# Side-chain swaps in a minibinder against a RelE/ParE family toxin

The surface covered by the binder combined an exposed helix, a short strand and neighbouring loops of the target, a type II toxin-antitoxin system RelE/ParE family toxin from *Xanthobacter aminoxidans*. A minibinder of 73 residues lay across it, making contact mainly through its first two helices. All structures and outcomes described here were computed, and none was confirmed by experiment.

Target sequence: MAAVRAVKVRLTPAAQQDLAAILAYLERQSPQGRRRVGSAIRRTLVLLSASPFIGRPGEIKPARLFPVRGYPYLIAYSVDAERNVISVASIVHMVRDPGYIGPS

Starting binder: SRRRRIARLLRRYRRLARRLVRNYRAQGYSEREIRAFLRTLAGAAATVAKYSLGASPRAQRTIVRVLEGEIDA

Computed backbone of the complex, before any changes:
């Protein structure tokens, strides 16, 4: 049995702006910062494509949240099951609130 | 307490990891692919523990080891 196809991932224009700002910020911190955070975000998106419903549902539907490995950022995304697509709406900094971070 | 919150986080991520391994195997992912997914999940959990709960580097390493080991469960 062949593996089920991974869900496509798209970034909205707002999420693209968030990503660019994060990359720029981390590049200023170290010469390798941009590459490292970019890789972490990509690896996280690959996990989401294989497990679209892994993120915790937010109070405002249909948003879900999942943390970026190694950095204090959350991917806010929705699942469009009809089109088999994850739409990343924003990439936001973590707040100190354990109730909103991680699976239920 | 911090220790209790970290333990609760770890319990939740362990349940998730076990479910995901079962689901990934049922979907036909290779063991190599599943291990890579667990590495990313474990890193995400350790990151939450670090930045939201103030977990020590030792606690973070423990979280990673435990979660990555779920492939053998």
């Amino acid at each position: 049995m062949a593996a089920v196809r991974a869900v496509k991932v798209r970034l909205t224009p707002a999420a693209q702006q968030d990503l660019a700002a994060i990359l720029a910020y981390l590049e200023r911190q170290s010469p390798q910062g941009r590459r490292r955070v970019g890789s972490a975000i990509r690896r996280t998106l690959v996990l989401l494509s294989a497990s679209p419903f892994i993120g915790r549902p937010g109070e405002i539907k249909p948003a879900r949240l999942f943390p970026v490995r190694g950095y204090p950022y959350l991917i806010a995304y929705s699942v469009d099951a009809e089109r088999n697509v994850i739409s990343v709406a924003s990439i936001v900094h973590m707040v100190r609130d354990p109730g909103y971070i991680g699976p239920s | 307490s911090r220790r209790r919150r970290i333990a609760r986080l770890l319990r939740r991520y362990r349940r998730l990891a076990r479910r995901l391994v079962r689901n990934y195997r049922a979907q036909g992912y290779s063991e190599r692919e599943i291990r890579a997914f667990l590495r990313t999940l474990a890193g995400a959990a350790a990151t939450v523990a670090k930045y939201s709960l103030g977990a020590s580097p030792r606690a973070q390493r423990t979280i990673v080891r435990v979660l990555e080991g779920e492939i053998d469960a």

Initially, the binder's first helix met the target's Ala50, Ser51, Ile54 and C-terminal tail, while its second ran from the target's Val46 and Leu47 across Phe66 and Pro67 to Pro72. Every swap was made in the binder, and each variant was compared with the template, the best design up to that point.

## Tyrosine in place of Arg12, glutamate in place of Thr40

With Tyr12 in the first helix and Glu40 in the second, the variant ranked far better and became the template. Arg12 had only grazed the target's tail, whereas tyrosine lay against Gly102 and Pro103 there, contacts that the binder's Tyr13 gave up. Thr40 had rested on the target's Leu47; glutamate instead formed salt bridges with the target's Arg43 and Arg69. A ring against proline and an acid between arginines were both plausible gains, but their shares could not be separated.

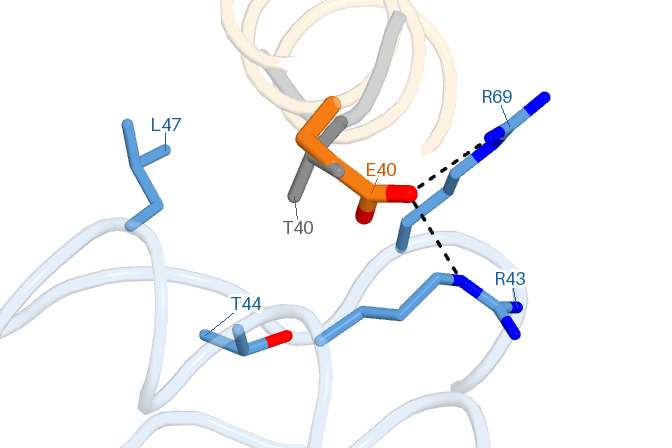
Glutamate in place of Thr40 near the target's Arg43, Thr44, Leu47 and Arg69, with the old side chain gray, the new one orange and target residues blue. Each close-up shows one of several predicted models, with close polar atoms joined by dashes; some don't hold up in repeat predictions, and the text doesn't count them.

## Isoleucine in place of Tyr29, tryptophan in place of Leu41

Pairing Ile29, in the loop between the helices, with Trp41 in the second helix was expected to reduce affinity sharply. Tyr29 had leaned on the target's Ala3 and Leu41 on its Phe66, but the variant could not be placed reliably. Tryptophan may have been too bulky for the leucine's space, although either swap could have been responsible.

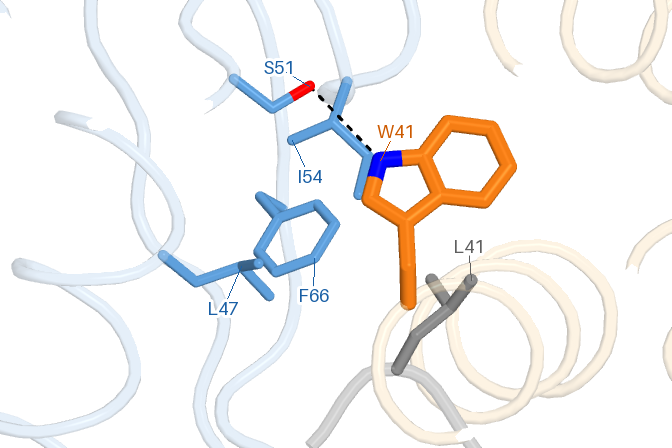
Tryptophan in place of Leu41, with the target's Leu47, Ser51, Ile54 and Phe66.

## Tryptophan in place of Gly43

Trp43 alone, in the second helix, was predicted to bind far worse. Glycine had just brushed the target's Arg69, and with tryptophan no dependable complex emerged. The helix probably passed too close to the target here to admit a large ring.

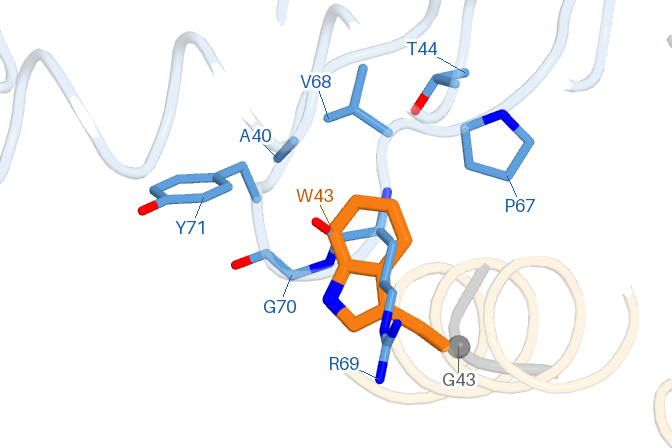
Tryptophan in place of Gly43, overlaid on the template's pose near the target's Thr44 and the stretch from Pro67 to Tyr71.

## Isoleucine in place of Leu20, histidine in place of Tyr29

The variant carrying Ile20 in the first helix and His29 in the loop ranked far worse. Leucine had lightly touched the target's Leu47 and Ile54, and isoleucine kept only the touch on Ile54. Histidine found no stable replacement for the tyrosine's contact with the target's Ala3. The binder's Tyr12 and Tyr24 also lost packing, suggesting that the whole first helix sat less well.

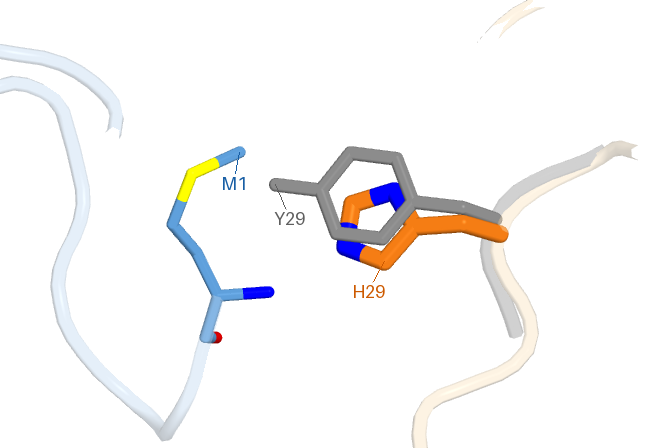
Histidine in place of Tyr29 near the target's Met1, with the old binder overlaid on the new pose.

## Phenylalanine in place of Tyr24

Phe24, in the first helix, left the ranking essentially unchanged. Tyrosine had rested on the target's Ala50 and hydrogen-bonded to its Ser51; phenylalanine, lacking the hydroxyl, simply packed against both. The hydrogen bond therefore appeared dispensable.

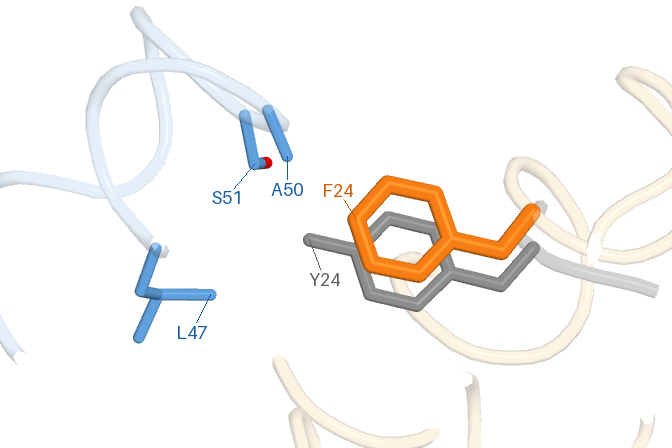
Phenylalanine in place of Tyr24, with the target's Leu47, Ala50 and Ser51.

## Leucine in place of Tyr24

Leucine at the same position was expected to enhance affinity, and this variant became the template. It kept the contact with the target's Ala50 without the hydrogen bond to Ser51, while the binder's Leu20 now settled against the target's Leu47 and Ile54. Removing the ring may have let the first helix seat more closely.

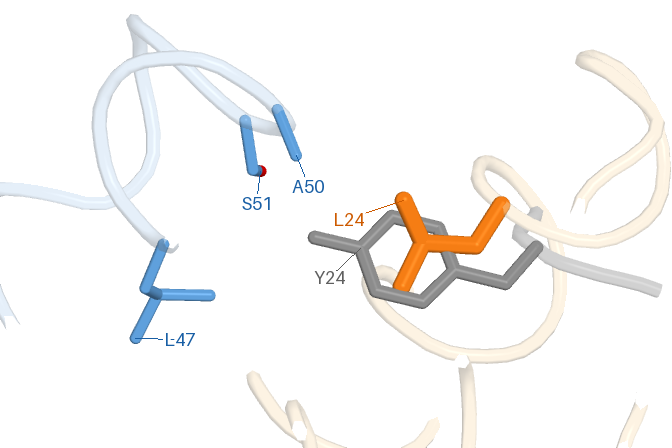
Leucine in place of Tyr24, beside the target's Leu47, Ala50 and Ser51.

## Valine in place of Leu20, tryptophan in place of Gln27

Val20 and Trp27, both in the first helix, together ranked far worse. The shorter valine lost the leucine's packing on the target's Leu47 and Ile54, merely skimming Ser51 and Ile54. Glutamine had been in marginal contact with the target's Arg5 and Ala50, and tryptophan lay against that arginine. Any benefit from the ring was apparently outweighed, and the binder's Leu41 also left the target's Ile54.

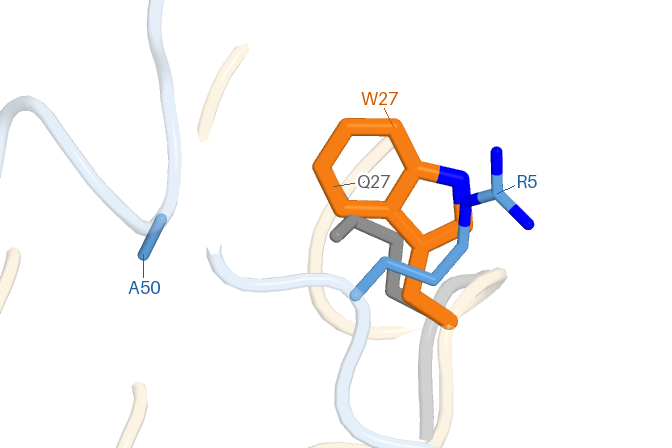
Tryptophan in place of Gln27, with the target's Arg5 and Ala50.

## Glutamine in place of Phe37, glycine in place of Arg39

Gln37 and Gly39, in the second helix, made little difference to predicted affinity, so the template stayed. Phenylalanine had covered the target's Val46, Leu47 and Ala50, of which glutamine retained only Leu47. Arg39 had scarcely met the target's Arg69, whereas the glycine backbone hydrogen-bonded to it. Lost nonpolar packing and a new polar contact may have offset each other.

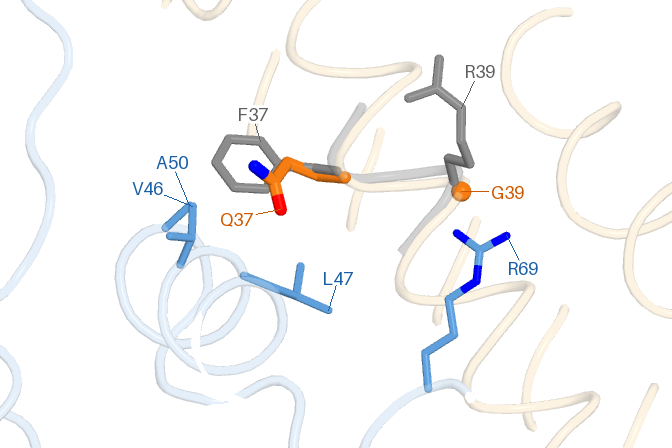
Glutamine in place of Phe37 and glycine in place of Arg39, with the target's Val46, Leu47, Ala50 and Arg69.

## Glutamate in place of Leu24

Glu24 ranked about level with the template and was not kept. It exchanged the leucine's packing on the target's Ala50 for a hydrogen bond to Ser51, and the binder's Leu20 lost the target's Leu47. Position 24 thus tolerated a charge, and the leucine's advantage over tyrosine may have owed more to shape than to hydrophobicity.

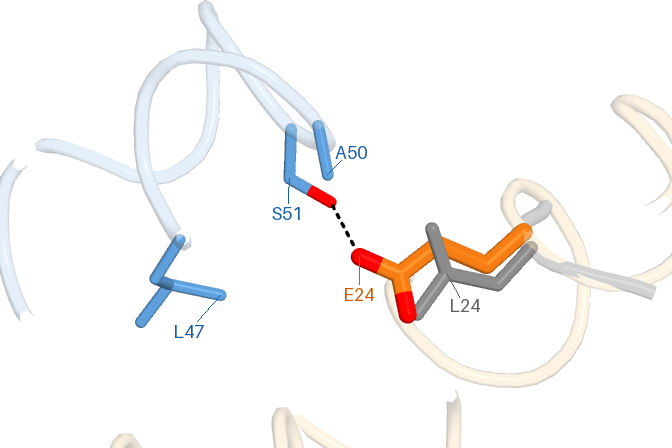
Glutamate in place of Leu24, near the target's Leu47, Ala50 and Ser51.

## Glutamine in place of Arg8

Predicted binding hardly moved with Gln8, early in the first helix, and the swap was dropped. Arginine had only grazed the target's Pro103, and glutamine made no lasting contact, consistent with a position outside the main interface.

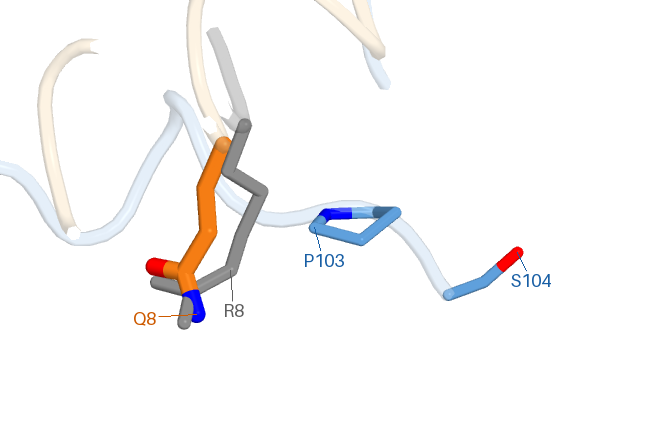
Glutamine in place of Arg8, with the target's Pro103 and Ser104.

## Isoleucine in place of Tyr29

On its own, Ile29 ranked much like the template, which was retained. In this template, tyrosine made glancing contacts with the target's Val4, Arg5, Ala6 and Ala50; isoleucine brushed only Val4. This tolerance pointed to Trp41 as the likelier cause of the earlier pair's poor ranking, although the template had since changed.

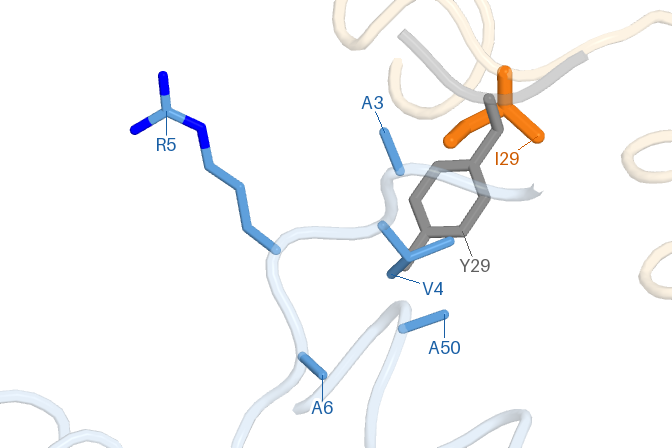
Isoleucine in place of Tyr29, with the target's Ala3 to Ala6 and Ala50.

## Glutamine in place of Arg39

Gln39 was predicted to bind about as well as the template and was not adopted. Both side chains only just reached the target's Arg69. Removing a positive charge near that arginine might have relieved repulsion, but the encounter was probably too slight to matter.

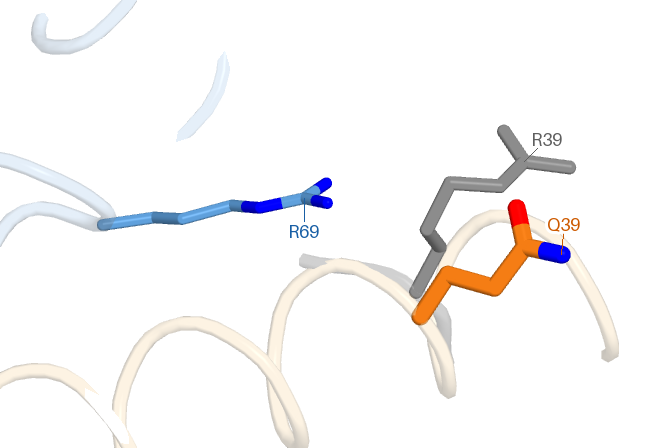
Glutamine in place of Arg39, near the target's Arg69.

## Tyrosine in place of Gln27

Tyr27 was expected to reduce affinity greatly. Glutamine had made only faint contact with the target's Arg5 and Ala50, yet this single swap left the binder without a credible placement. The old contacts did not explain so large an effect; the end of the first helix may have lacked room for a rigid ring.

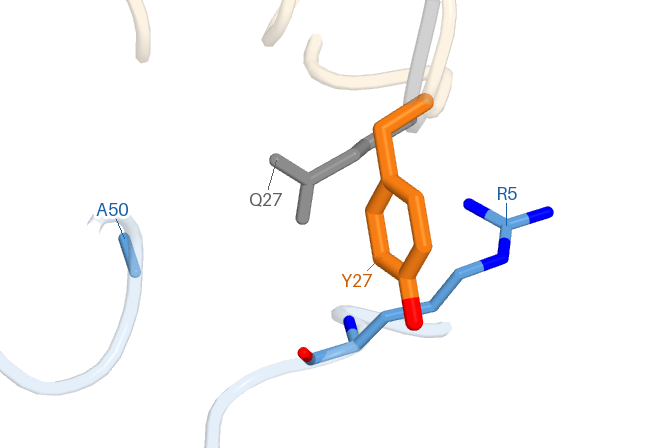
Tyrosine in place of Gln27, overlaid on the template's pose with the target's Arg5 and Ala50.

## Isoleucine in place of Gln27, aspartate in place of Tyr51

Combining Ile27 with Asp51, late in the second helix, gave a far worse ranking. No trustworthy arrangement was found, so new contacts could not be assigned. Tyr51 had lain against the target's Tyr71 and Pro72, rings that a short, charged aspartate would cover poorly. Equally, the branched, nonpolar isoleucine may have been a poor substitute for glutamine near the target's Arg5.

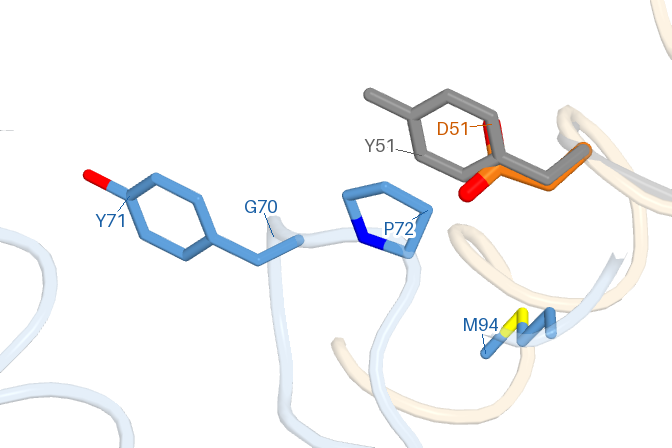
Aspartate in place of Tyr51, overlaid on the template's pose with the target's Gly70, Tyr71, Pro72 and Met94.

## Tryptophan in place of Tyr29

With Trp29, expected affinity was much as before, and the template stood. The larger ring rested on the target's Ala50, which tyrosine had only skimmed. The added packing brought no evident gain, as might be expected of a loop at the rim of the interface.

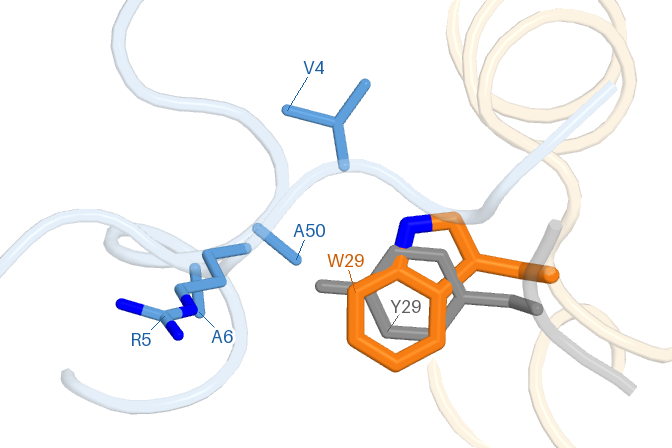
Tryptophan in place of Tyr29, with the target's Val4, Arg5, Ala6 and Ala50.

## Tryptophan in place of Gln27, methionine in place of Tyr29

The variant with Trp27 and Met29 was predicted to bind far worse. Both original residues had lightly touched the target's Arg5 and Ala50, and after the swaps the binder's position was uncertain. Since position 29 had accepted isoleucine and tryptophan, Trp27 was the stronger suspect, though it was not isolated.

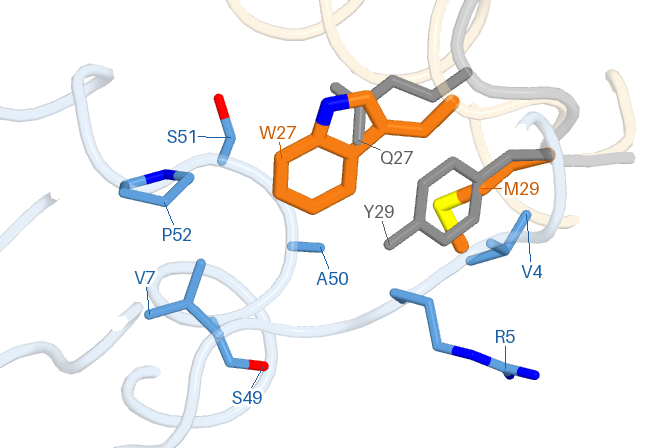
Tryptophan in place of Gln27 and methionine in place of Tyr29, near the target's Val4, Arg5, Val7 and Ser49 to Pro52.

## Phenylalanine in place of Gln27, tryptophan in place of Ala44

Phe27 together with Trp44, midway along the second helix, ranked far worse. The complex could not be modelled with confidence. Ala44 had fitted against the target's Phe66 and Pro67, where tryptophan would probably collide, but the ring at position 27 offered a second explanation.

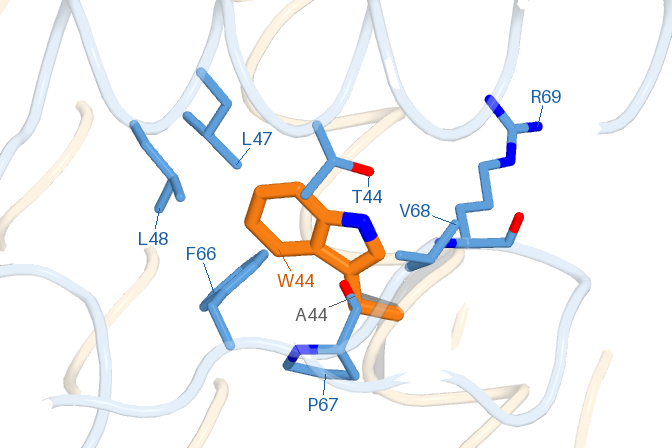
Tryptophan in place of Ala44, overlaid on the template's pose near the target's Leu47, Phe66, Pro67 and Arg69.

## The best design and the target's preferences

The best design carried tyrosine in place of Arg12, leucine in place of Tyr24 and glutamate in place of Thr40. It ranked far better than the start, and its interface was predicted with confidence.

Final binder: SRRRRIARLLRYYRRLARRLVRNLRAQGYSEREIRAFLRELAGAAATVAKYSLGASPRAQRTIVRVLEGEIDA

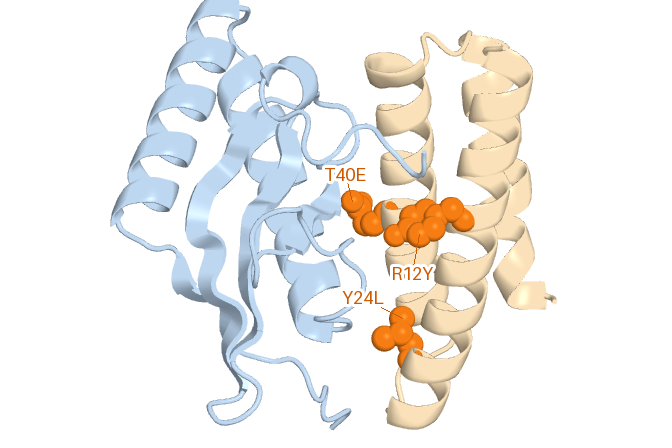
The final complex, with the target pale blue, the binder pale orange and side chains differing from the start as orange spheres.

The predictions favored a closely fitted nonpolar core. The binder's Leu20, Phe37 and Leu41 covered the target's patch of Val46, Leu47, Ala50, Ile54 and Phe66, although Phe37 proved replaceable in one paired swap. The small Ala44 sat on the target's Phe66 and Pro67, and Val48 on its Pro67, Met94 and Tyr100. The binder's Thr47 hydrogen-bonded to the backbone of the target's Gly70, and Tyr51 lay on its Tyr71 and Pro72.

Around this core, the predictions favored an acid at binder position 40, facing the target's Arg43 and Arg69, together with an aromatic residue at 12, against its Pro103. Position 24 did best with a medium-sized, non-aromatic side chain, leucine or glutamate. Positions 8, 29 and 39 tolerated single swaps without gain.

The clearest things to avoid were tryptophan in place of Gly43 and tyrosine in place of Gln27; indeed, every variant lacking Gln27 ranked far worse. On the weaker evidence of paired swaps, the predictions also disfavored β-branched residues at 20, tryptophan at 41 or 44, and aspartate at 51.